Side-chain replacements in a minibinder against a Francisella tularensis SDR family oxidoreductase

The target is an SDR family oxidoreductase from Francisella tularensis, possibly just one domain of it.

Target sequence: AGKKIIITGLLSNMSSAYGIAKAMHREGAELAFTYVGQFKVRVEKLCAEFNPAAVLPCDVTCDKEIKVLFVELGKVWDGLDAIVHS

Starting binder: QLLMLRIDLSDDDSEEERDARRDELFIFFSPLFFSNPEEAEKLYRFLKSAVRYFAKRRGNPKAARRAERQIDEVFALLQ

Folding the sequences together gives this model.
Amino acid sequence: AGKKIIITGLLSNMSSAYGIAKAMHREGAELAFTYVGQFKVRVEKLCAEFNPAAVLPCDVTCDKEIKVLFVELGKVWDGLDAIVHS
Amino acid sequence: QLLMLRIDLSDDDSEEERDARRDELFIFFSPLFFSNPEEAEKLYRFLKSAVRYFAKRRGNPKAARRAERQIDEVFALLQ
């Protein structure tokens, strides 16, 4: 219901993260997704059905990518309601 | 494993709300901290960055500092 949720690590339509994304999307949440380099295309393909507000690179072990991520999210969102990590 | 954490920033400084947030943080970080402490530290930084950035955008720095203190307290207890 208008919630803004970021989902990290979605790599399969068989995952719990996919189920959460599907349920949140059905409830009207806006979703954003992150990927690590080699999984860009896979994540883009998996999340397309959710009409994501953003699909952004973010290696959670890299502080600079984390900062860049939230700068980019700030361009489309004024807040963040939840993090789902997979 | 799937981990989910709510980022709700509220002016509600009640003991009930603080306790609920602390419990959510323990549930979020405890299994990760035991299985992969390096990743737990990175998610800790991720969460703090998210709180700082979006609290500033919503103009609620008091709630942001309160949330950051709770995050720091939980992480310190798990170390």
């Amino acid at each position: 219901a208008g919630k803004k949720i970021i989902i990290t690590g979605l790599l399969s339509n068989m995952s719990s993260a996919y189920g959460i994304a599907k349920a949140m999307h059905r409830e009207g949440a806006e979703l954003a997704f992150t990927y690590v380099g080699q999984f860009k295309v896979r994540v883009e393909k998996l999340c397309a059905e959710f009409n994501p507000a953003a699909v952004l690179p973010c290696d959670v072990t890299c502080d600079k990518e984390i900062k860049v991520l939230f700068v980019e999210l700030g361009k489309v969102w004024d807040g963040l309601d939840a993090i789902v990590h997979s | 494993q799937l981990l989910m954490l709510r980022i709700d920033l509220s002016d509600d400084d009640s003991e009930e709300e603080r306790d609920a947030r602390r419990d959510e943080l323990f549930i979020f970080f405890s299994p990760l901290f035991f299985s992969n402490p390096e990743e737990a530290e990175k998610l800790y930084r991720f969460l703090k960055s998210a709180v700082r950035y979006f609290a500033k955008r919503r103009g609620n720095p008091k709630a942001a500092r309160r949330a950051e203190r709770q995050i720091d307290e939980v992480f310190a207890l798990l170390q």

All structures and binding effects here are model predictions, so experiments could tell a different story.

Trial 1 is L3A+R57M, and the pair leaves predicted binding about where it is in the starting design. Leu3, in the binder's strand, makes a backbone hydrogen bond with target His85 and also leans its side chain on that residue. Alanine keeps the bond and loses the side-chain contact. In the binder's second helix, Arg57 hydrogen bonds to the backbone of target Gly74, while methionine, with no side-chain donor, simply rests against Gly74 and Asp78. Either these changes matter little or they offset each other. The starting design remains the parent, meaning the best design so far, on which the next trial is built.

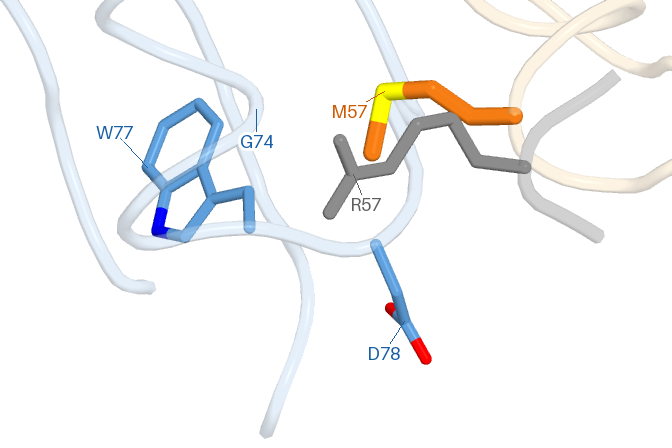
R57M beside target Gly74, Trp77 and Asp78, with the old side chain in gray, the new one in orange and the target in blue. Dashes in these pictures mark polar contacts in a single prediction; the text counts only contacts that most of the models share.

Trial 2, L2A, gives a better predicted binder. Leu2 sits in the loop just before the binder's strand and reaches target Ser16, Ala17, Ile20 and Val84. Alanine gives up Ile20 and Val84, but stays against Ser16 and Ala17 and gains a hydrogen bond from its backbone to Ser16. A plausible reading is that a small side chain lets the main chain settle against this target helix, which is worth more than the lost hydrophobic contact. L2A is carried forward.

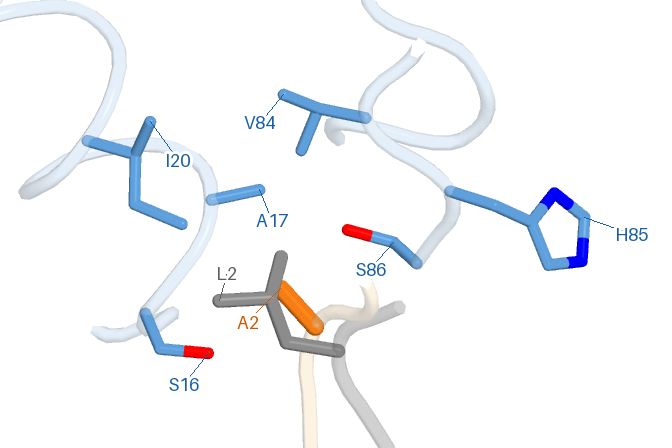
L2A with target Ser16, Ala17, Ile20 and Val84.

In trial 3, K42R makes no real difference to predicted binding. Binder Lys42, in the second helix, lies against Val60 and Thr61 in a target loop, and arginine does the same. Both are long, flexible and positive, and neither forms a salt bridge here, so the swap probably offers the loop nothing new. Elsewhere, binder Leu32 picks up target His85 and binder Phe46 loses target Val60. The parent keeps lysine.

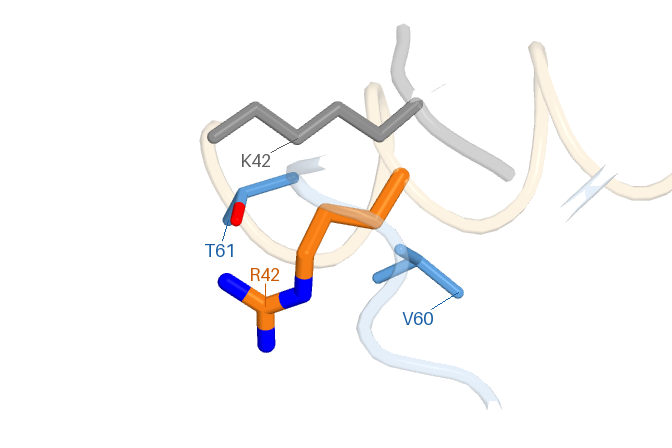
K42R next to target Val60 and Thr61.

Trial 4 makes the replacement F54Q, and the result is neither a better nor a poorer predicted binder. Phe54, farther along the second helix, covers target Phe70 and the loop residues Asp78, Gly79 and Leu80. Glutamine loses Phe70 and Asp78, keeps the other two, and hydrogen bonds to the Leu80 backbone. Binder Tyr53 also trades target Val71 for Gly79, Leu80 and a hydrogen bond to the Trp77 backbone. A loop with accessible backbone groups can suit a polar partner, so the new bonds may make up for the missing ring. Phe54 stays.

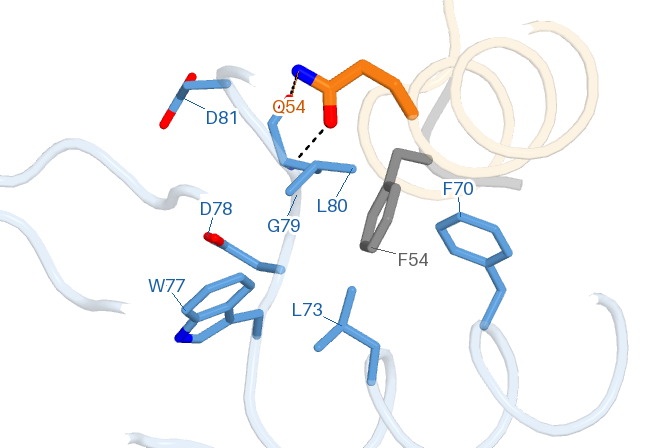
F54Q with target Phe70 and the loop from Trp77 to Asp81.

With L5S in trial 5, the design becomes a poorer predicted binder. Leu5 is in the binder's strand and pairs with target Ile83 through a backbone hydrogen bond. Serine makes the same bond, so the contacts do not account for the drop. One possibility is that a small polar residue supports the strand, or the binder's own packing, less well than a hydrophobic one. The replacement is dropped.

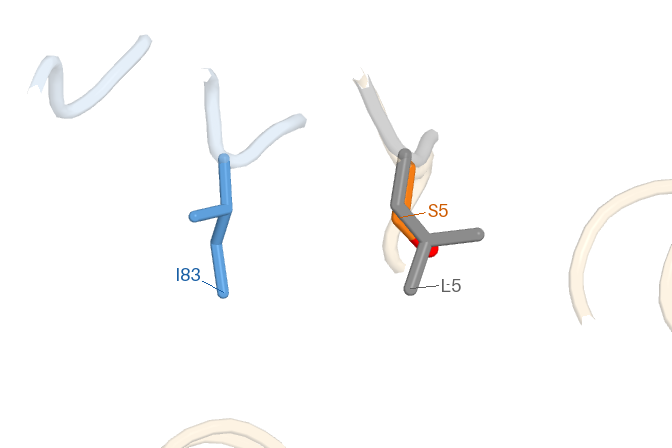
L5S opposite target Ile83.

Trial 6 is A2S, which comes out level with the parent in predicted binding. Like alanine, serine at this binder loop position sits against target Ser16 and Ala17. It loses the backbone hydrogen bond to Ser16 and forms bonds to Ser86 and the Ala17 backbone instead. Since both small residues do comparably well, size seems to matter more here than any particular hydrogen bond. Ala2 is retained.

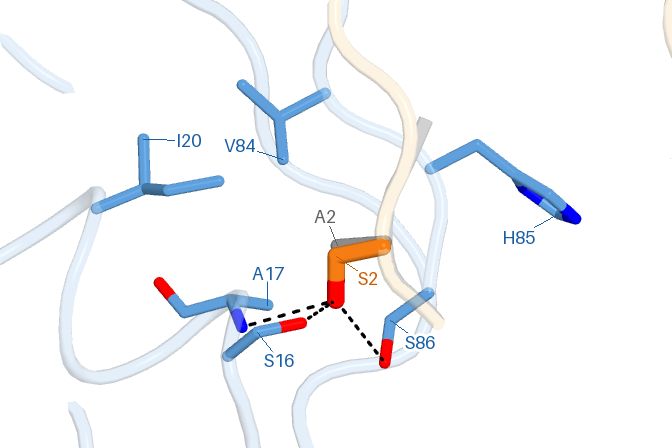
A2S among target Ser16, Ala17 and Ser86.

Trial 7 combines Y53F+R57K and yields a better predicted binder. Both positions are in the binder's second helix, facing the end of a target helix. Phenylalanine keeps the contacts of Tyr53 with target Phe70, Val71 and Gly74, though not its hydrogen bond to the Phe70 backbone. Lysine preserves the bond Arg57 makes to the Gly74 backbone and adds contact with Asp78. A positive group should suit a spot near an aspartate and the carbonyls at a helix end, but arginine is positive too, so any advantage may lie in fit. This trial cannot apportion the gain, and both replacements enter the parent.

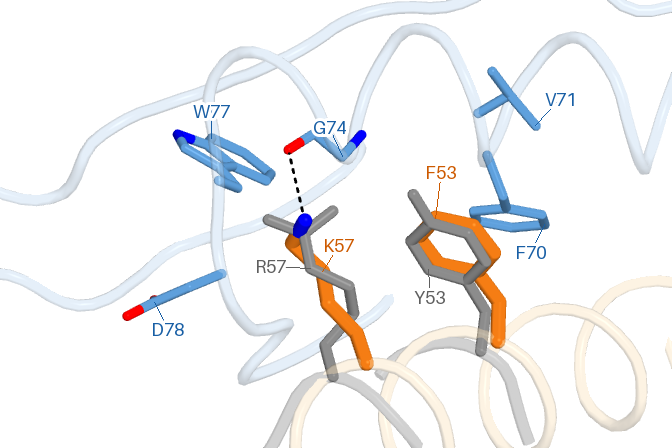
Y53F+R57K with target Phe70, Val71, Gly74 and Asp78.

F34A, in trial 8, leaves predicted binding essentially unchanged. Position 34 is in the binder's first helix, and neither phenylalanine nor alanine makes a lasting contact with the target. That is probably why removing a whole ring has so little effect. The parent keeps Phe34.

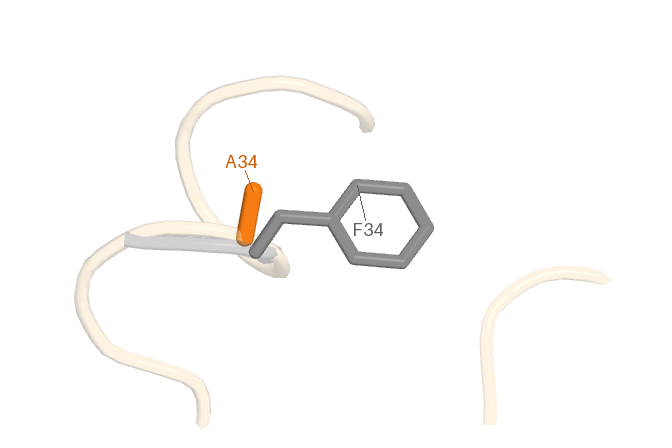
F34A, with no target residue near enough to be drawn.

Trial 9 tests L32I, and this is a better predicted binder than its parent. Residue 32, also in the first helix, only grazes target His85 as either leucine or isoleucine. The differences appear elsewhere: binder Ile7 gains target Ala82, binder Phe28 gains His85, and binder Phe46 gains Ile6. Moving the side-chain branch closer to the backbone may adjust the binder's internal packing and seat these residues better, though that is an inference. Ile32 is carried forward.

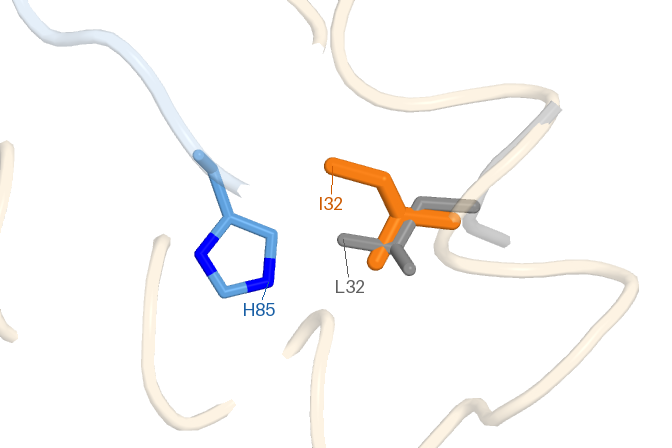
L32I near target His85.

Trial 10 makes the reverse swap at another site, I7L, and produces a poorer predicted binder. Ile7, in the loop after the binder's strand, touches target Leu80, Ala82 and Ile83 and shares a backbone hydrogen bond with Asp81. Leucine keeps all of this, while binder Phe46 shifts from target Ile6 to Val60. The contacts offer no clear explanation, although a beta-branched residue may better hold the extended backbone that pairs with the target's strand. Ile7 stays.

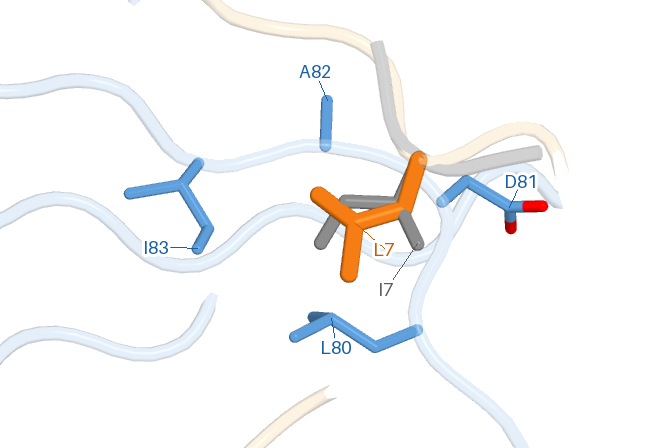
I7L alongside target Leu80, Asp81, Ala82 and Ile83.

Trial 11 is F46S, a far poorer predicted binder. From the second helix, Phe46 reaches into a largely hydrophobic patch formed by target Ile6, Thr8, Cys58, Leu69, Phe70 and Ile83. Serine merely brushes Val60, Ile66 and Phe70. Binder Ala2 also loses its bond to target Ser16 and binder Phe54 loses Trp77, while binder Ile32 moves against His85. The ring appears to be an anchor between the target's helix and strands, filling a space that a short polar side chain cannot. The parent keeps Phe46.

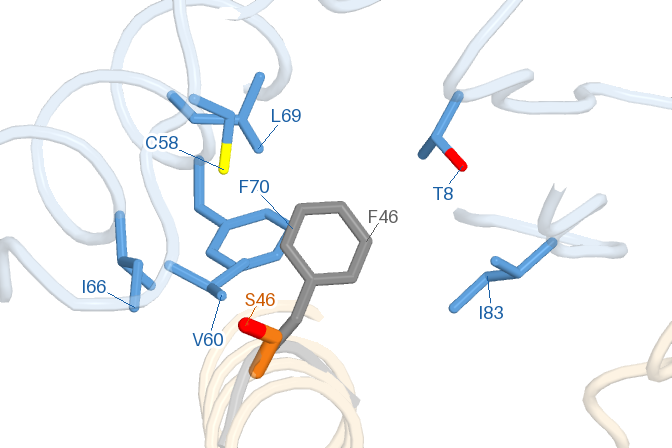
F46S with target Cys58, Val60, Ile66, Leu69, Phe70 and Ile83.

In trial 12, L3H+L43M makes a better predicted binder. Both residues address target His85. Histidine in the binder's strand keeps the backbone hydrogen bond of Leu3, and methionine in the second helix lies against His85 as Leu43 does. Nothing new appears, and the binder even loses the Ala2 bond to target Ser16, the Met4 contact with Ala82 and the Phe54 contact with Trp77. The contacts therefore leave the gain unexplained. Flexible methionine might fit the ring more comfortably, or histidine might suit a partly exposed strand position, but neither is tested alone. Both are kept.

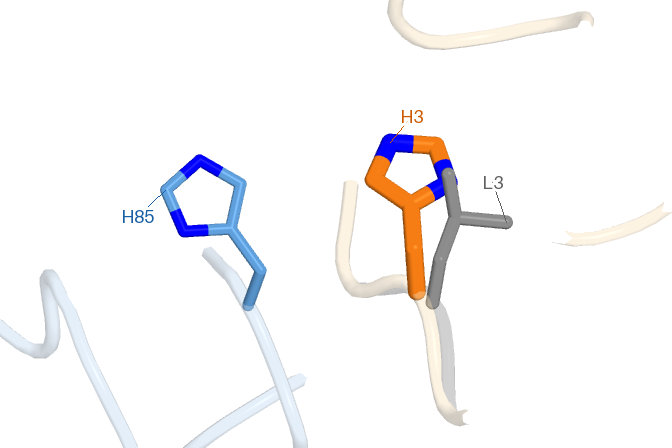
The L3H replacement beside target His85.

Trial 13, F53Y, is on a par with the parent as a predicted binder. Either ring at this second-helix position covers target Phe70, Val71 and Gly74, and the restored hydroxyl makes no hydrogen bond to the target. This hints that R57K contributed more to trial 7, although the binder has changed since then. Phe53 remains.

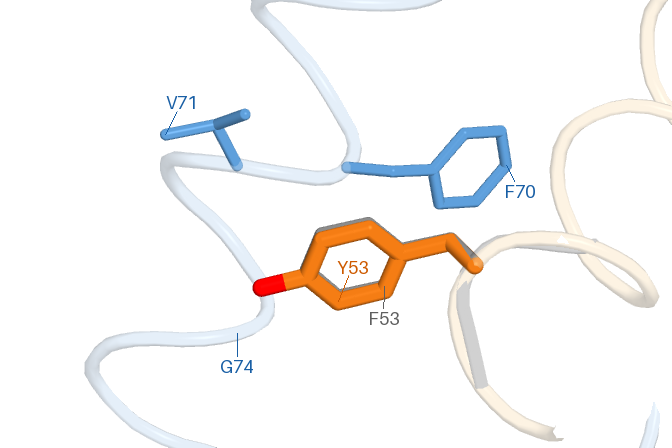
F53Y against target Phe70, Val71 and Gly74.

Predicted binding also holds steady with A50G in trial 14. The methyl group of binder Ala50, in the second helix, rests on target Phe70, which glycine hardly reaches. Meanwhile binder Phe54 gains target Gly74 and Trp77, and the bond from binder Ala2 to Ser16 returns. These adjustments may offset both the lost contact and glycine's weaker preference for a helix. Alanine stays in the parent.

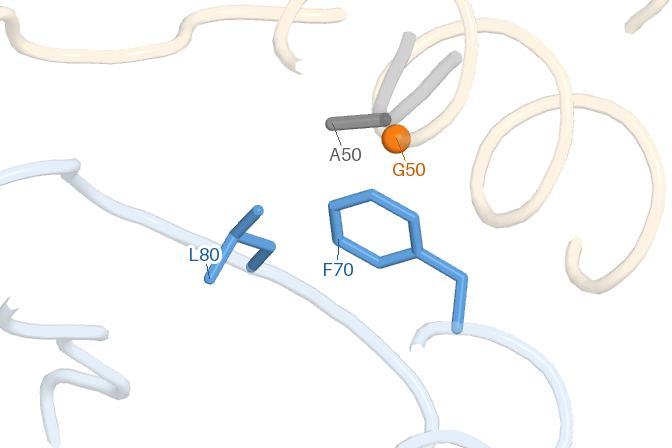
A50G near target Phe70 and Leu80.

Trial 15 pairs M4I+L5V, with no appreciable change in predicted binding. Both lie in the binder's strand. Isoleucine keeps the Met4 contact with target Val84 and adds Ile20, and valine keeps the backbone bond to Ile83, while binder Glu39 loses its packing against His85. Both new residues are hydrophobic and favor strands. Set beside the result with serine, this suggests that position 5 needs such character more than leucine in particular, though M4I could be masking a cost. Neither is carried forward.

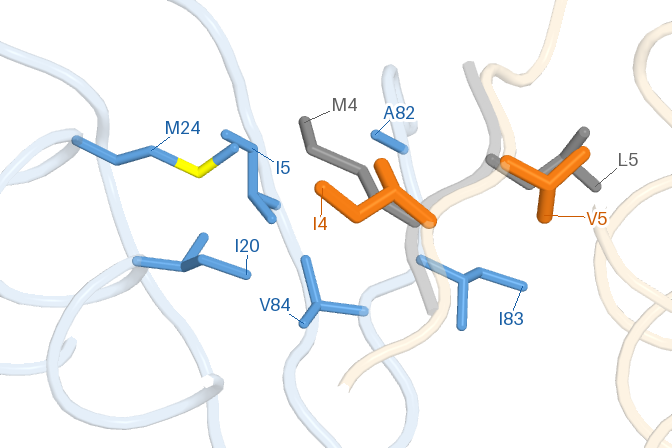
M4I+L5V with target Ile20, Ile83 and Val84.

Trial 16 is K42H, and it gives a better predicted binder. Histidine in the second helix meets the same target residues as lysine, Val60 and Thr61. The bond from binder Ala2 to target Ser16 reappears, while binder Ile7 loses Ala82 and binder Glu39 no longer packs against His85. These shifts do not clearly explain the gain. Since arginine brought no benefit, a compact, mostly neutral ring may suit this uncharged spot better than a long positive chain. His42 is kept.

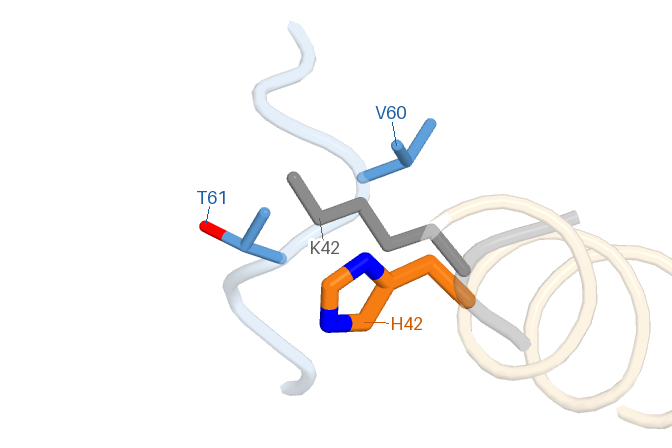
K42H against target Val60 and Thr61.

That design is the best overall. It carries L2A+L3H+L32I+K42H+L43M+Y53F+R57K and is a far better predicted binder than the starting design, with a confidently modelled interface.

Final binder: QAHMLRIDLSDDDSEEERDARRDELFIFFSPIFFSNPEEAEHMYRFLKSAVRFFAKKRGNPKAARRAERQIDEVFALLQ

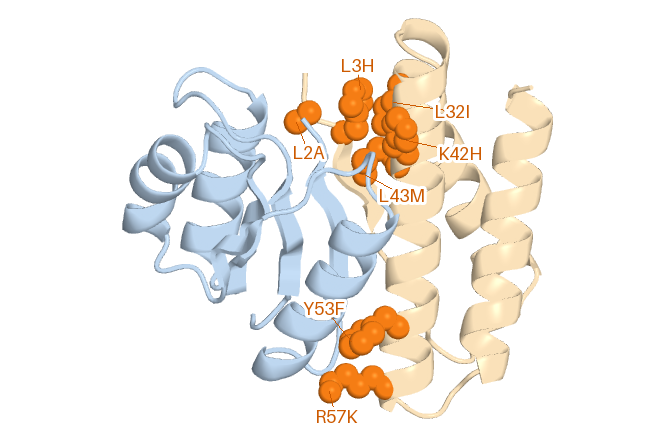
The final complex, with the target in pale blue, the binder in pale orange and the side chains that differ from the start as orange spheres.

For this target, the predictions favor a binder that pairs its backbone with target Asp81, Ile83 and His85 through positions 7, 5 and 3, and lays a helix across target Phe70. The clearest need is a large hydrophobic side chain at binder position 46, where phenylalanine fills the patch around target Leu69, Phe70 and Ile83. They also favor a small residue at position 2 beside target Ser16 and Ala17, a hydrophobic residue at 5, isoleucine at 7 and 32, and histidine at 42 against target Val60 and Thr61.

His3 with Met43 near target His85, and Phe53 with Lys57 near target Gly74, are favored as pairs, though tyrosine serves equally at 53. Binder Glu39 and Arg45 make polar contacts with target His85 and Asp63 in both the starting and final designs, but their importance is untested. Positions 34, 50 and 54 tolerate the replacements tried. The predictions argue against leucine at 2 or 7, serine at 5 and, most strongly, serine at 46.